# Fitting a nanobody to a bacterial monooxygenase

A tryptophan sits on a helix of the antibiotic biosynthesis monooxygenase from Brevundimonas sp., offering a broad ring beside a set of strands. This surface is our nanobody's target. Every structure and binding effect described here comes from computation, not from measurement at the bench.

Target sequence: MYGLITRLTANPGQREALTELLVGGLAYRPGCLSYIVALDPQTHDGLWVTEVWMDEAAHKASLAMPETKSFTTRGWPMIATMHDTVVTQPVGGLGLD

Starting nanobody: QVQLQESGGGLVQPGGSLRLSCAASGRTSSYANYSWFRQAPGKEREFVATAVQLWDNTFYADSVQGRFTVSRDNAKNTVYLQMNSLKPEDTAVYYCAIDGSSYSDESYKYWGQGTQVTVSS

Here is the predicted structure of the unmutated complex.
Amino acid sequence: MYGLITRLTANPGQREALTELLVGGLAYRPGCLSYIVALDPQTHDGLWVTEVWMDEAAHKASLAMPETKSFTTRGWPMIATMHDTVVTQPVGGLGLD
Amino acid sequence: QVQLQESGGGLVQPGGSLRLSCAASGRTSSYANYSWFRQAPGKEREFVATAVQLWDNTFYADSVQGRFTVSRDNAKNTVYLQMNSLKPEDTAVYYCAIDGSSYSDESYKYWGQGTQVTVSS
Repeated sequence: MYGLITRLTANPGQREALTELLVGGLAYRPGCLSYIVALDPQTHDGLWVTEVWMDEAAHKASLAMPETKSFTTRGWPMIATMHDTVVTQPVGGLGLD
Repeated sequence: QVQLQESGGGLVQPGGSLRLSCAASGRTSSYANYSWFRQAPGKEREFVATAVQLWDNTFYADSVQGRFTVSRDNAKNTVYLQMNSLKPEDTAVYYCAIDGSSYSDESYKYWGQGTQVTVSS
């Protein structure tokens, strides 16, 4: 499995819209095993995206989908900062088997 | 610590083309974002283009959309800006920046020293 953890800071007043876009547009892609968007309770505009993919190739293939490009194009203007993305190697968990 | 070095600036006639390069050295994330900004004399520094690795997507300021193309060579840790159909209003010092993700220059941690582009007949 191939894991990605990303912290985002939305533009002021846009965190809810960004969350809806990410969940509605990016969560249901082939080869995606988990896609969780969580608000950061320590900030007004922070959020986390935790992704688990079957493998890195499945993640890369998803980026080539026209729907993925459409949603990322709409999402980018809502983001003040896309912080460092952490790559992980998920080994399992409730909801992944 | 990251060091950035821009190159490829120069003098070009309107309608001409230039290709800028930004070589990064030091420790970078495989998902780091690279962006180009520019600053014309007497103006604030403005966003030009970004390559977002996590989404394999590129984004451009309206003023350069369709004329400029940003690309990345991960093996060389280098980002490029291909500038076509250049206009006098594109005259500026062009800066490469890394480790941020917004249209705002305040989000970027590391900056190059800039390369001058002059578009004049």

Numbering runs sequentially along each chain, without an antibody scheme. Initially, the nanobody's CDR1 loop meets target Tyr2, Leu4, Thr85 and Val87, while CDR2 and CDR3 converge on target Trp76 and Met82. Each variant is built on the best design so far, called the template, and compared with it.

## 1. What does G100A do in CDR3?

Predicted affinity is higher, and the edit joins the template. Glycine has no steady target contact, and alanine only brushes target Thr81, Met82 and Asp84. Binder Asn33, however, gains hydrogen bonds to the latter two, so the methyl may act indirectly by settling the loops.

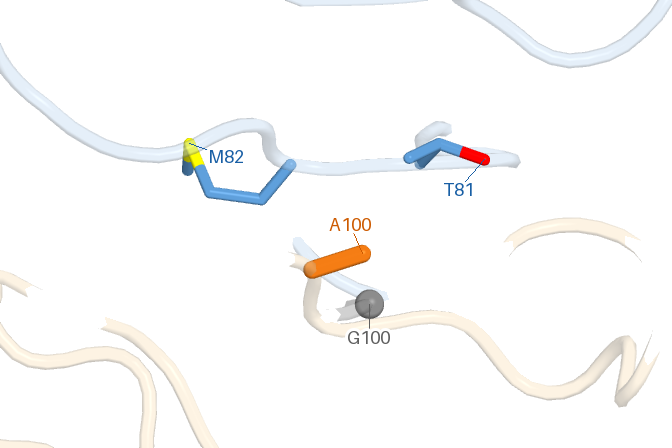
G100A beside target Thr81 and Met82, with the old side chain gray, the new one orange and target residues blue. These views use one predicted model apiece and draw its polar contacts as dashes; a bond that most other predictions lack is treated as absent in the text.

## 2. How does Y103R fare in the same loop?

This variant is predicted to bind more tightly and becomes the template. Tyrosine rests against target Trp76 and hydrogen-bonds to it. Arginine keeps the packing and bonds to the backbones of both Trp76 and Ile79, probably because its long reach and multiple donors suit their carbonyls.

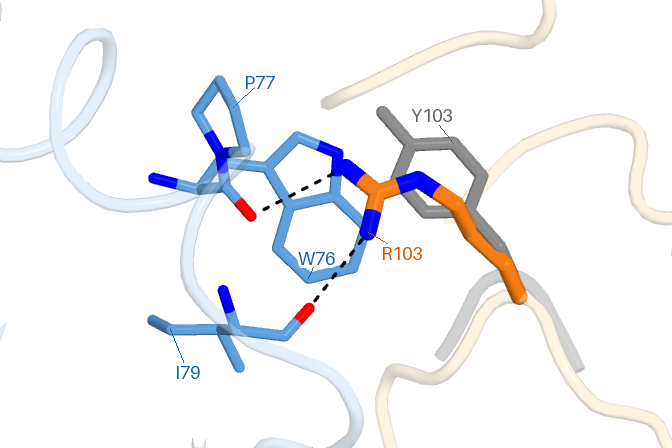
Y103R with target Trp76, Pro77 and Ile79.

## 3. What about R103L at that position?

Predicted binding is weaker, so arginine stays. Leucine's side chain cannot hydrogen-bond, and it loses the contacts with target Trp76 and Ile79, merely grazing Ala80.

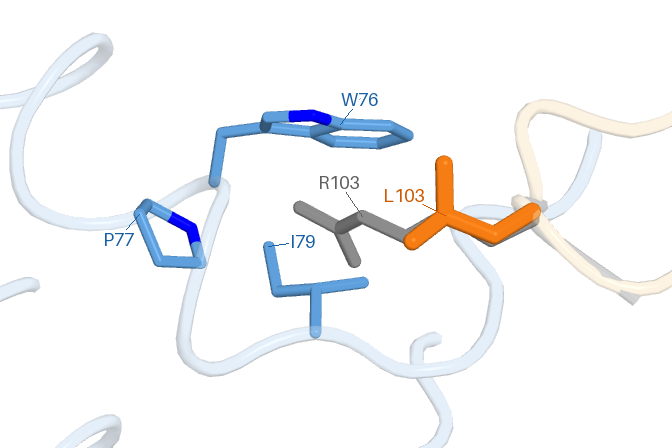
R103L near target Trp76, Pro77 and Ile79.

## 4. What happens with S101P?

The edit is expected to hurt and is dropped. Proline keeps serine's contact with target Trp76 and its backbone bond to Met82, even adding packing there. Yet binder Asn33 and Ser102 lose hydrogen bonds to the target, suggesting that the rigid ring disturbs its surroundings.

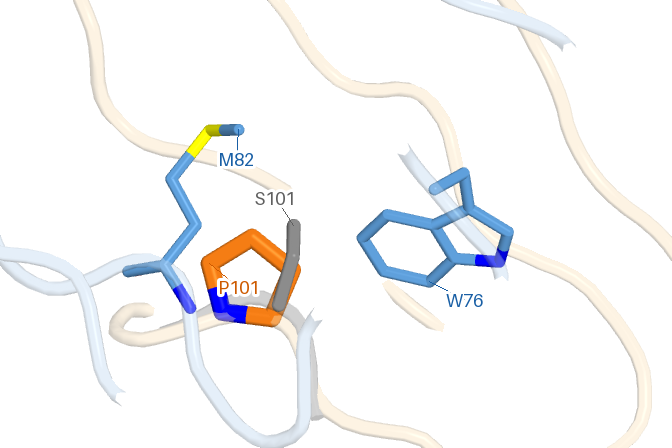
S101P with target Trp76 and Met82.

## 5. How does CDR2 respond to L54P?

Predicted affinity is about the same, and the template keeps leucine. Proline trades packing against target Leu4, Thr6 and Met82 for Thr85. Gains elsewhere, including a salt bridge from binder Asp56 to target Lys69, may compensate.

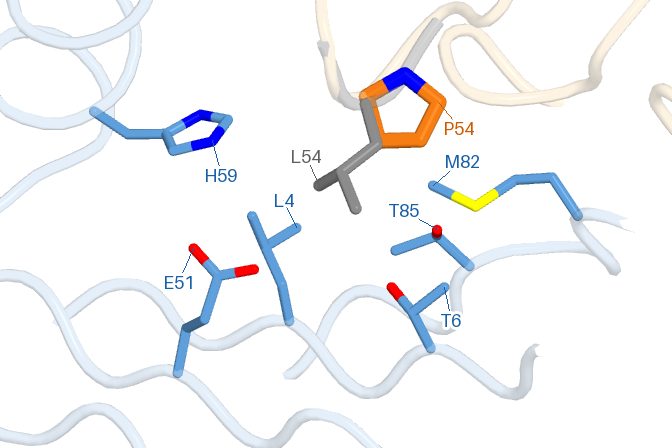
L54P among target Leu4, Thr6, Met82 and Thr85.

## 6. What comes of pairing Y31N with F59M?

Predicted binding is much weaker, and neither edit is kept. In CDR1, tyrosine hydrogen-bonds to target Tyr2 and His59 and covers Leu4, Thr85 and Val87, whereas asparagine only skims the last two. In CDR2, methionine retains phenylalanine's contact with target Trp76 but not Thr73. Losing either ring could account for the drop.

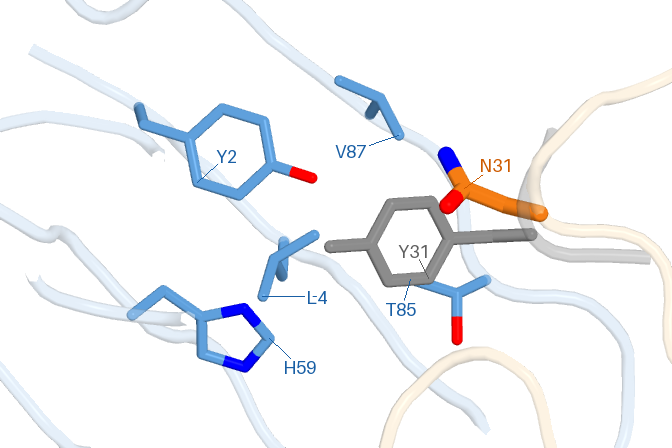
Y31N with target Tyr2, Leu4, His59, Thr85 and Val87.

## 7. What do N57L, D99S and S102V do together?

They lower predicted affinity sharply, leaving the template unchanged. Binder Leu57 loses asparagine's hydrogen bonds to target Thr72 and Thr73, and binder Val102 loses serine's to target Ala80 and Thr81. D99S removes a negative charge near target Asp84, but the lost bonds plausibly outweigh any relief.

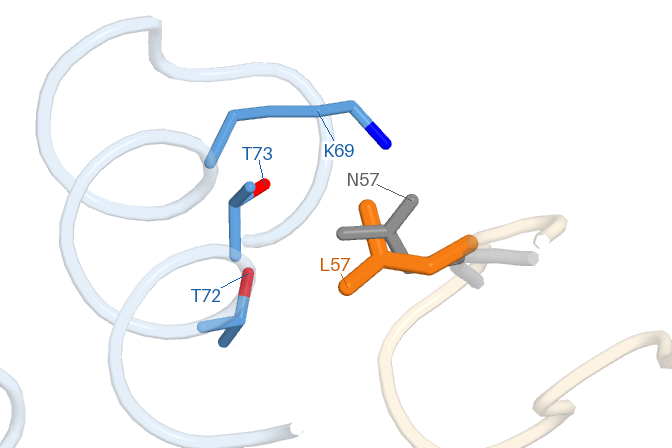
N57L beside target Lys69, Thr72 and Thr73.

## 8. What is the effect of S29N in CDR1?

Predicted binding hardly moves, so serine stays. Asparagine turns a glancing contact with target Thr85 into a hydrogen bond to its backbone, which perhaps only replaces a bond to water.

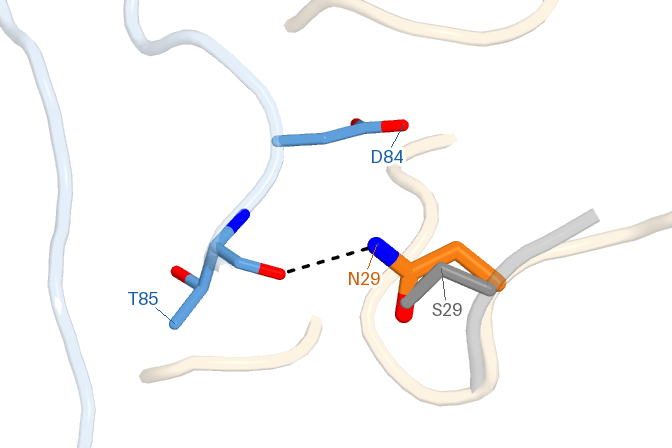
S29N near target Asp84 and Thr85.

## 9. How does L54F compare?

Predicted affinity is essentially unchanged, and leucine remains. Phenylalanine keeps target Leu4 but exchanges Thr6 and Met82 for His59, Thr85 and Val87. Binder Tyr31 loses contacts on that same patch, so the two rings may be competing for space.

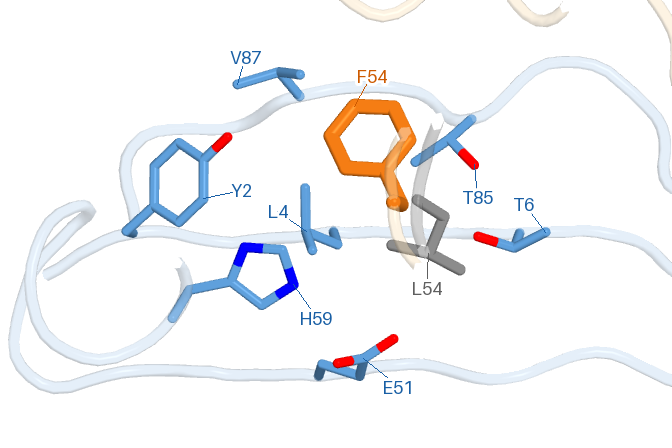
L54F among target Leu4, Thr6, His59, Thr85 and Val87.

## 10. What follows from N33I, L54N and S101L?

The variant is predicted to bind far more weakly and is discarded. In the template, these positions, one in each CDR, all meet target Met82 through packing or hydrogen bonds to its backbone. The variant cannot be placed reliably on the target, so there are no new contacts to explain the loss.

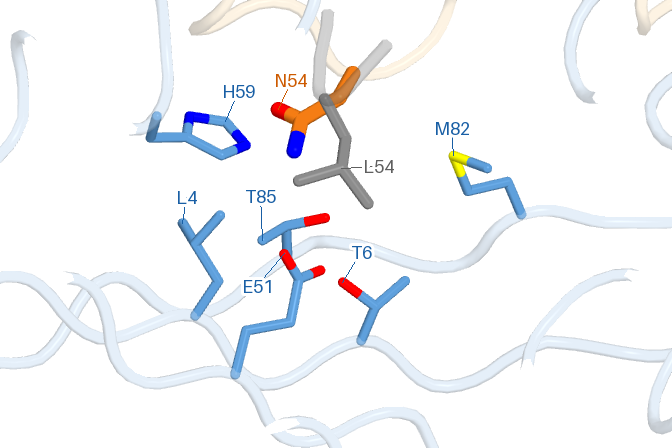
L54N with target Leu4, Thr6 and Met82.

## 11. What if CDR3 takes D99G and S101A?

Predicted binding is stronger, and both edits carry forward. Glycine removes an acid next to target Asp84, probably easing repulsion. Alanine preserves serine's packing against target Trp76 and its backbone bond to Met82. Other contacts come and go, and neither edit can claim the gain alone.

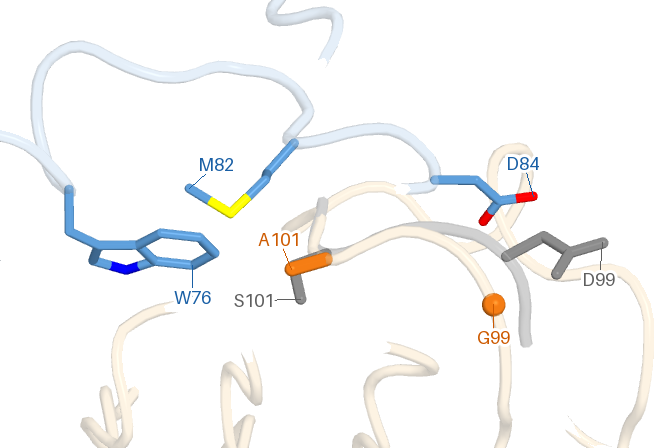
S101A and D99G with target Trp76, Met82 and Asp84.

## 12. What does F59I change?

Predicted affinity is far lower, so phenylalanine stays. Its ring spans target Thr72, Thr73 and Trp76, while isoleucine reaches only Trp76. Binder Asn57 also loses its bonds to both threonines, suggesting that the ring helps position its neighbor against the helix.

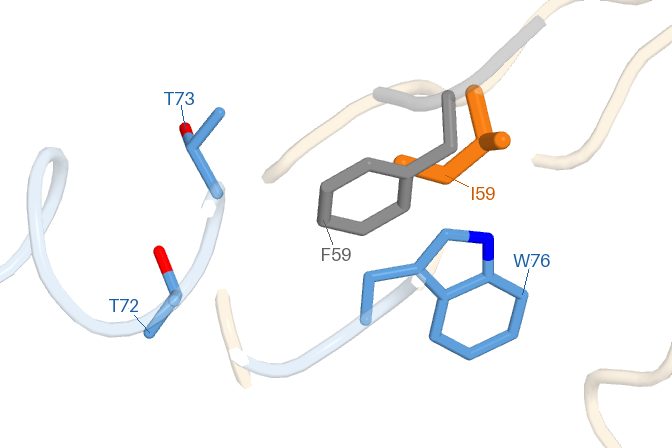
F59I beside target Thr72, Thr73 and Trp76.

## 13. How do V52I, N57R and S107Y combine?

Predicted binding stays level, and the template stands. Isoleucine, like valine, contacts target Trp76 and Met82, and tyrosine firms up a faint contact with target Thr81. Arginine keeps asparagine's bonds to target Thr72 and Thr73 and adds one to the Lys69 backbone. Binder Asp56 loses its hydrogen bond and salt bridge to that lysine, possibly cancelling the gains.

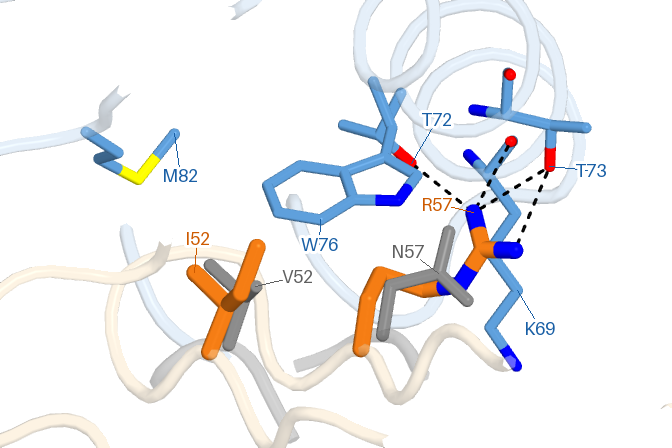
N57R and V52I with target Lys69, Thr72, Thr73, Trp76 and Met82.

## 14. How do A32S, Q53W and N57R combine?

Together they are expected to help, and all three enter the template. Binder position 32, previously without a steady contact, now hydrogen-bonds to target Asp84, as does binder Asn33. Where glutamine only brushes target Leu63, tryptophan covers the largely nonpolar patch of Leu4, Thr85 and Val87, although binder Tyr31 gives up contacts there. Arginine again adds its bond to target Lys69. Its earlier neutral combination hints that the other two edits matter, but none is isolated.

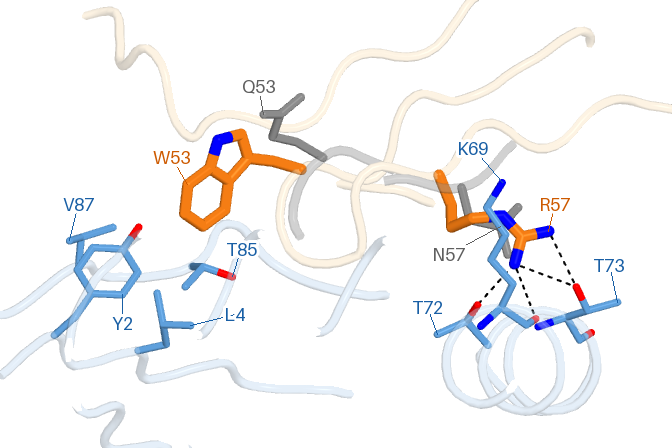
N57R and Q53W with target Leu4, Lys69, Thr72, Thr73, Thr85 and Val87.

## 15. What happens with R103W?

Predicted affinity is lower, and arginine is retained. Tryptophan gives up the bonds to the target's Trp76 and Ile79 backbones and only skims Asn11, Ile79 and Ala80. Bulk seems a poor substitute for well-placed donors.

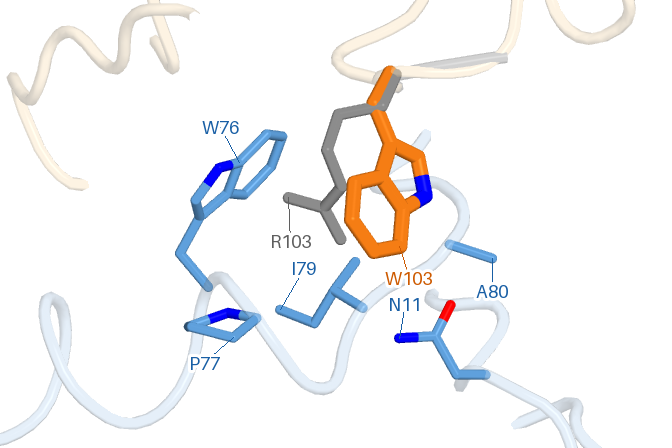
R103W near target Asn11, Trp76, Ile79 and Ala80.

## 16. Where do V52F, W53T and R103D lead?

Predicted binding is far weaker, and none is adopted. No dependable model of this complex emerges, so explanations are tentative. Phenylalanine may crowd valine's place against target Trp76 and Met82, threonine may uncover the target's Leu4 patch, and aspartate cannot donate arginine's hydrogen bonds.

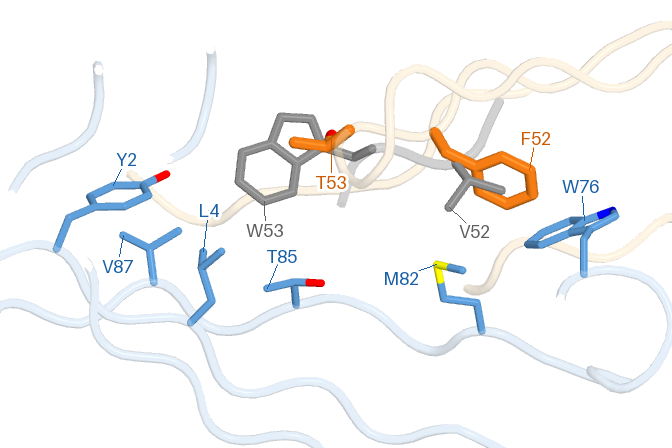
W53T and V52F with target Leu4, Trp76, Met82, Thr85 and Val87.

## What this target wants from a binder

The best design is variant 14, predicted to bind far more tightly than the start. It carries A32S, Q53W, N57R, D99G, G100A, S101A and Y103R.

Final sequence: QVQLQESGGGLVQPGGSLRLSCAASGRTSSYSNYSWFRQAPGKEREFVATAVWLWDRTFYADSVQGRFTVSRDNAKNTVYLQMNSLKPEDTAVYYCAIGAASRSDESYKYWGQGTQVTVSS

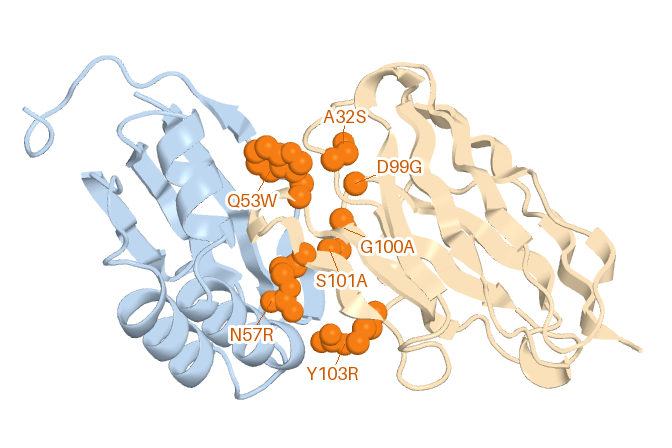
The final complex, with the target pale blue, the binder pale orange and side chains that differ from the start as orange spheres.

The predictions favor nonpolar packing around target Trp76 and Met82, supplied by binder Thr50, Val52, Leu54, Trp55, Phe59 and Ala101. Position 59 prefers its aromatic ring, whereas 54 tolerates proline or phenylalanine. Binder aromatics Trp53 and Tyr31 cover the patch around target Val87.

Around that core, they favor hydrogen bonds: binder Arg103 to the target's Trp76 and Ile79 backbones, asparagine or arginine at 57 to target Thr72 and Thr73, and small polar residues at 32, 33 and 102 along the target's Ala80 to Asp84 stretch.

The choices to avoid in the binder are leucine or tryptophan at 103, proline at 101 and isoleucine at 59. Combined edits also argue, less directly, against an acid at 99 facing target Asp84 and against nonpolar replacements for hydrogen-bonding side chains.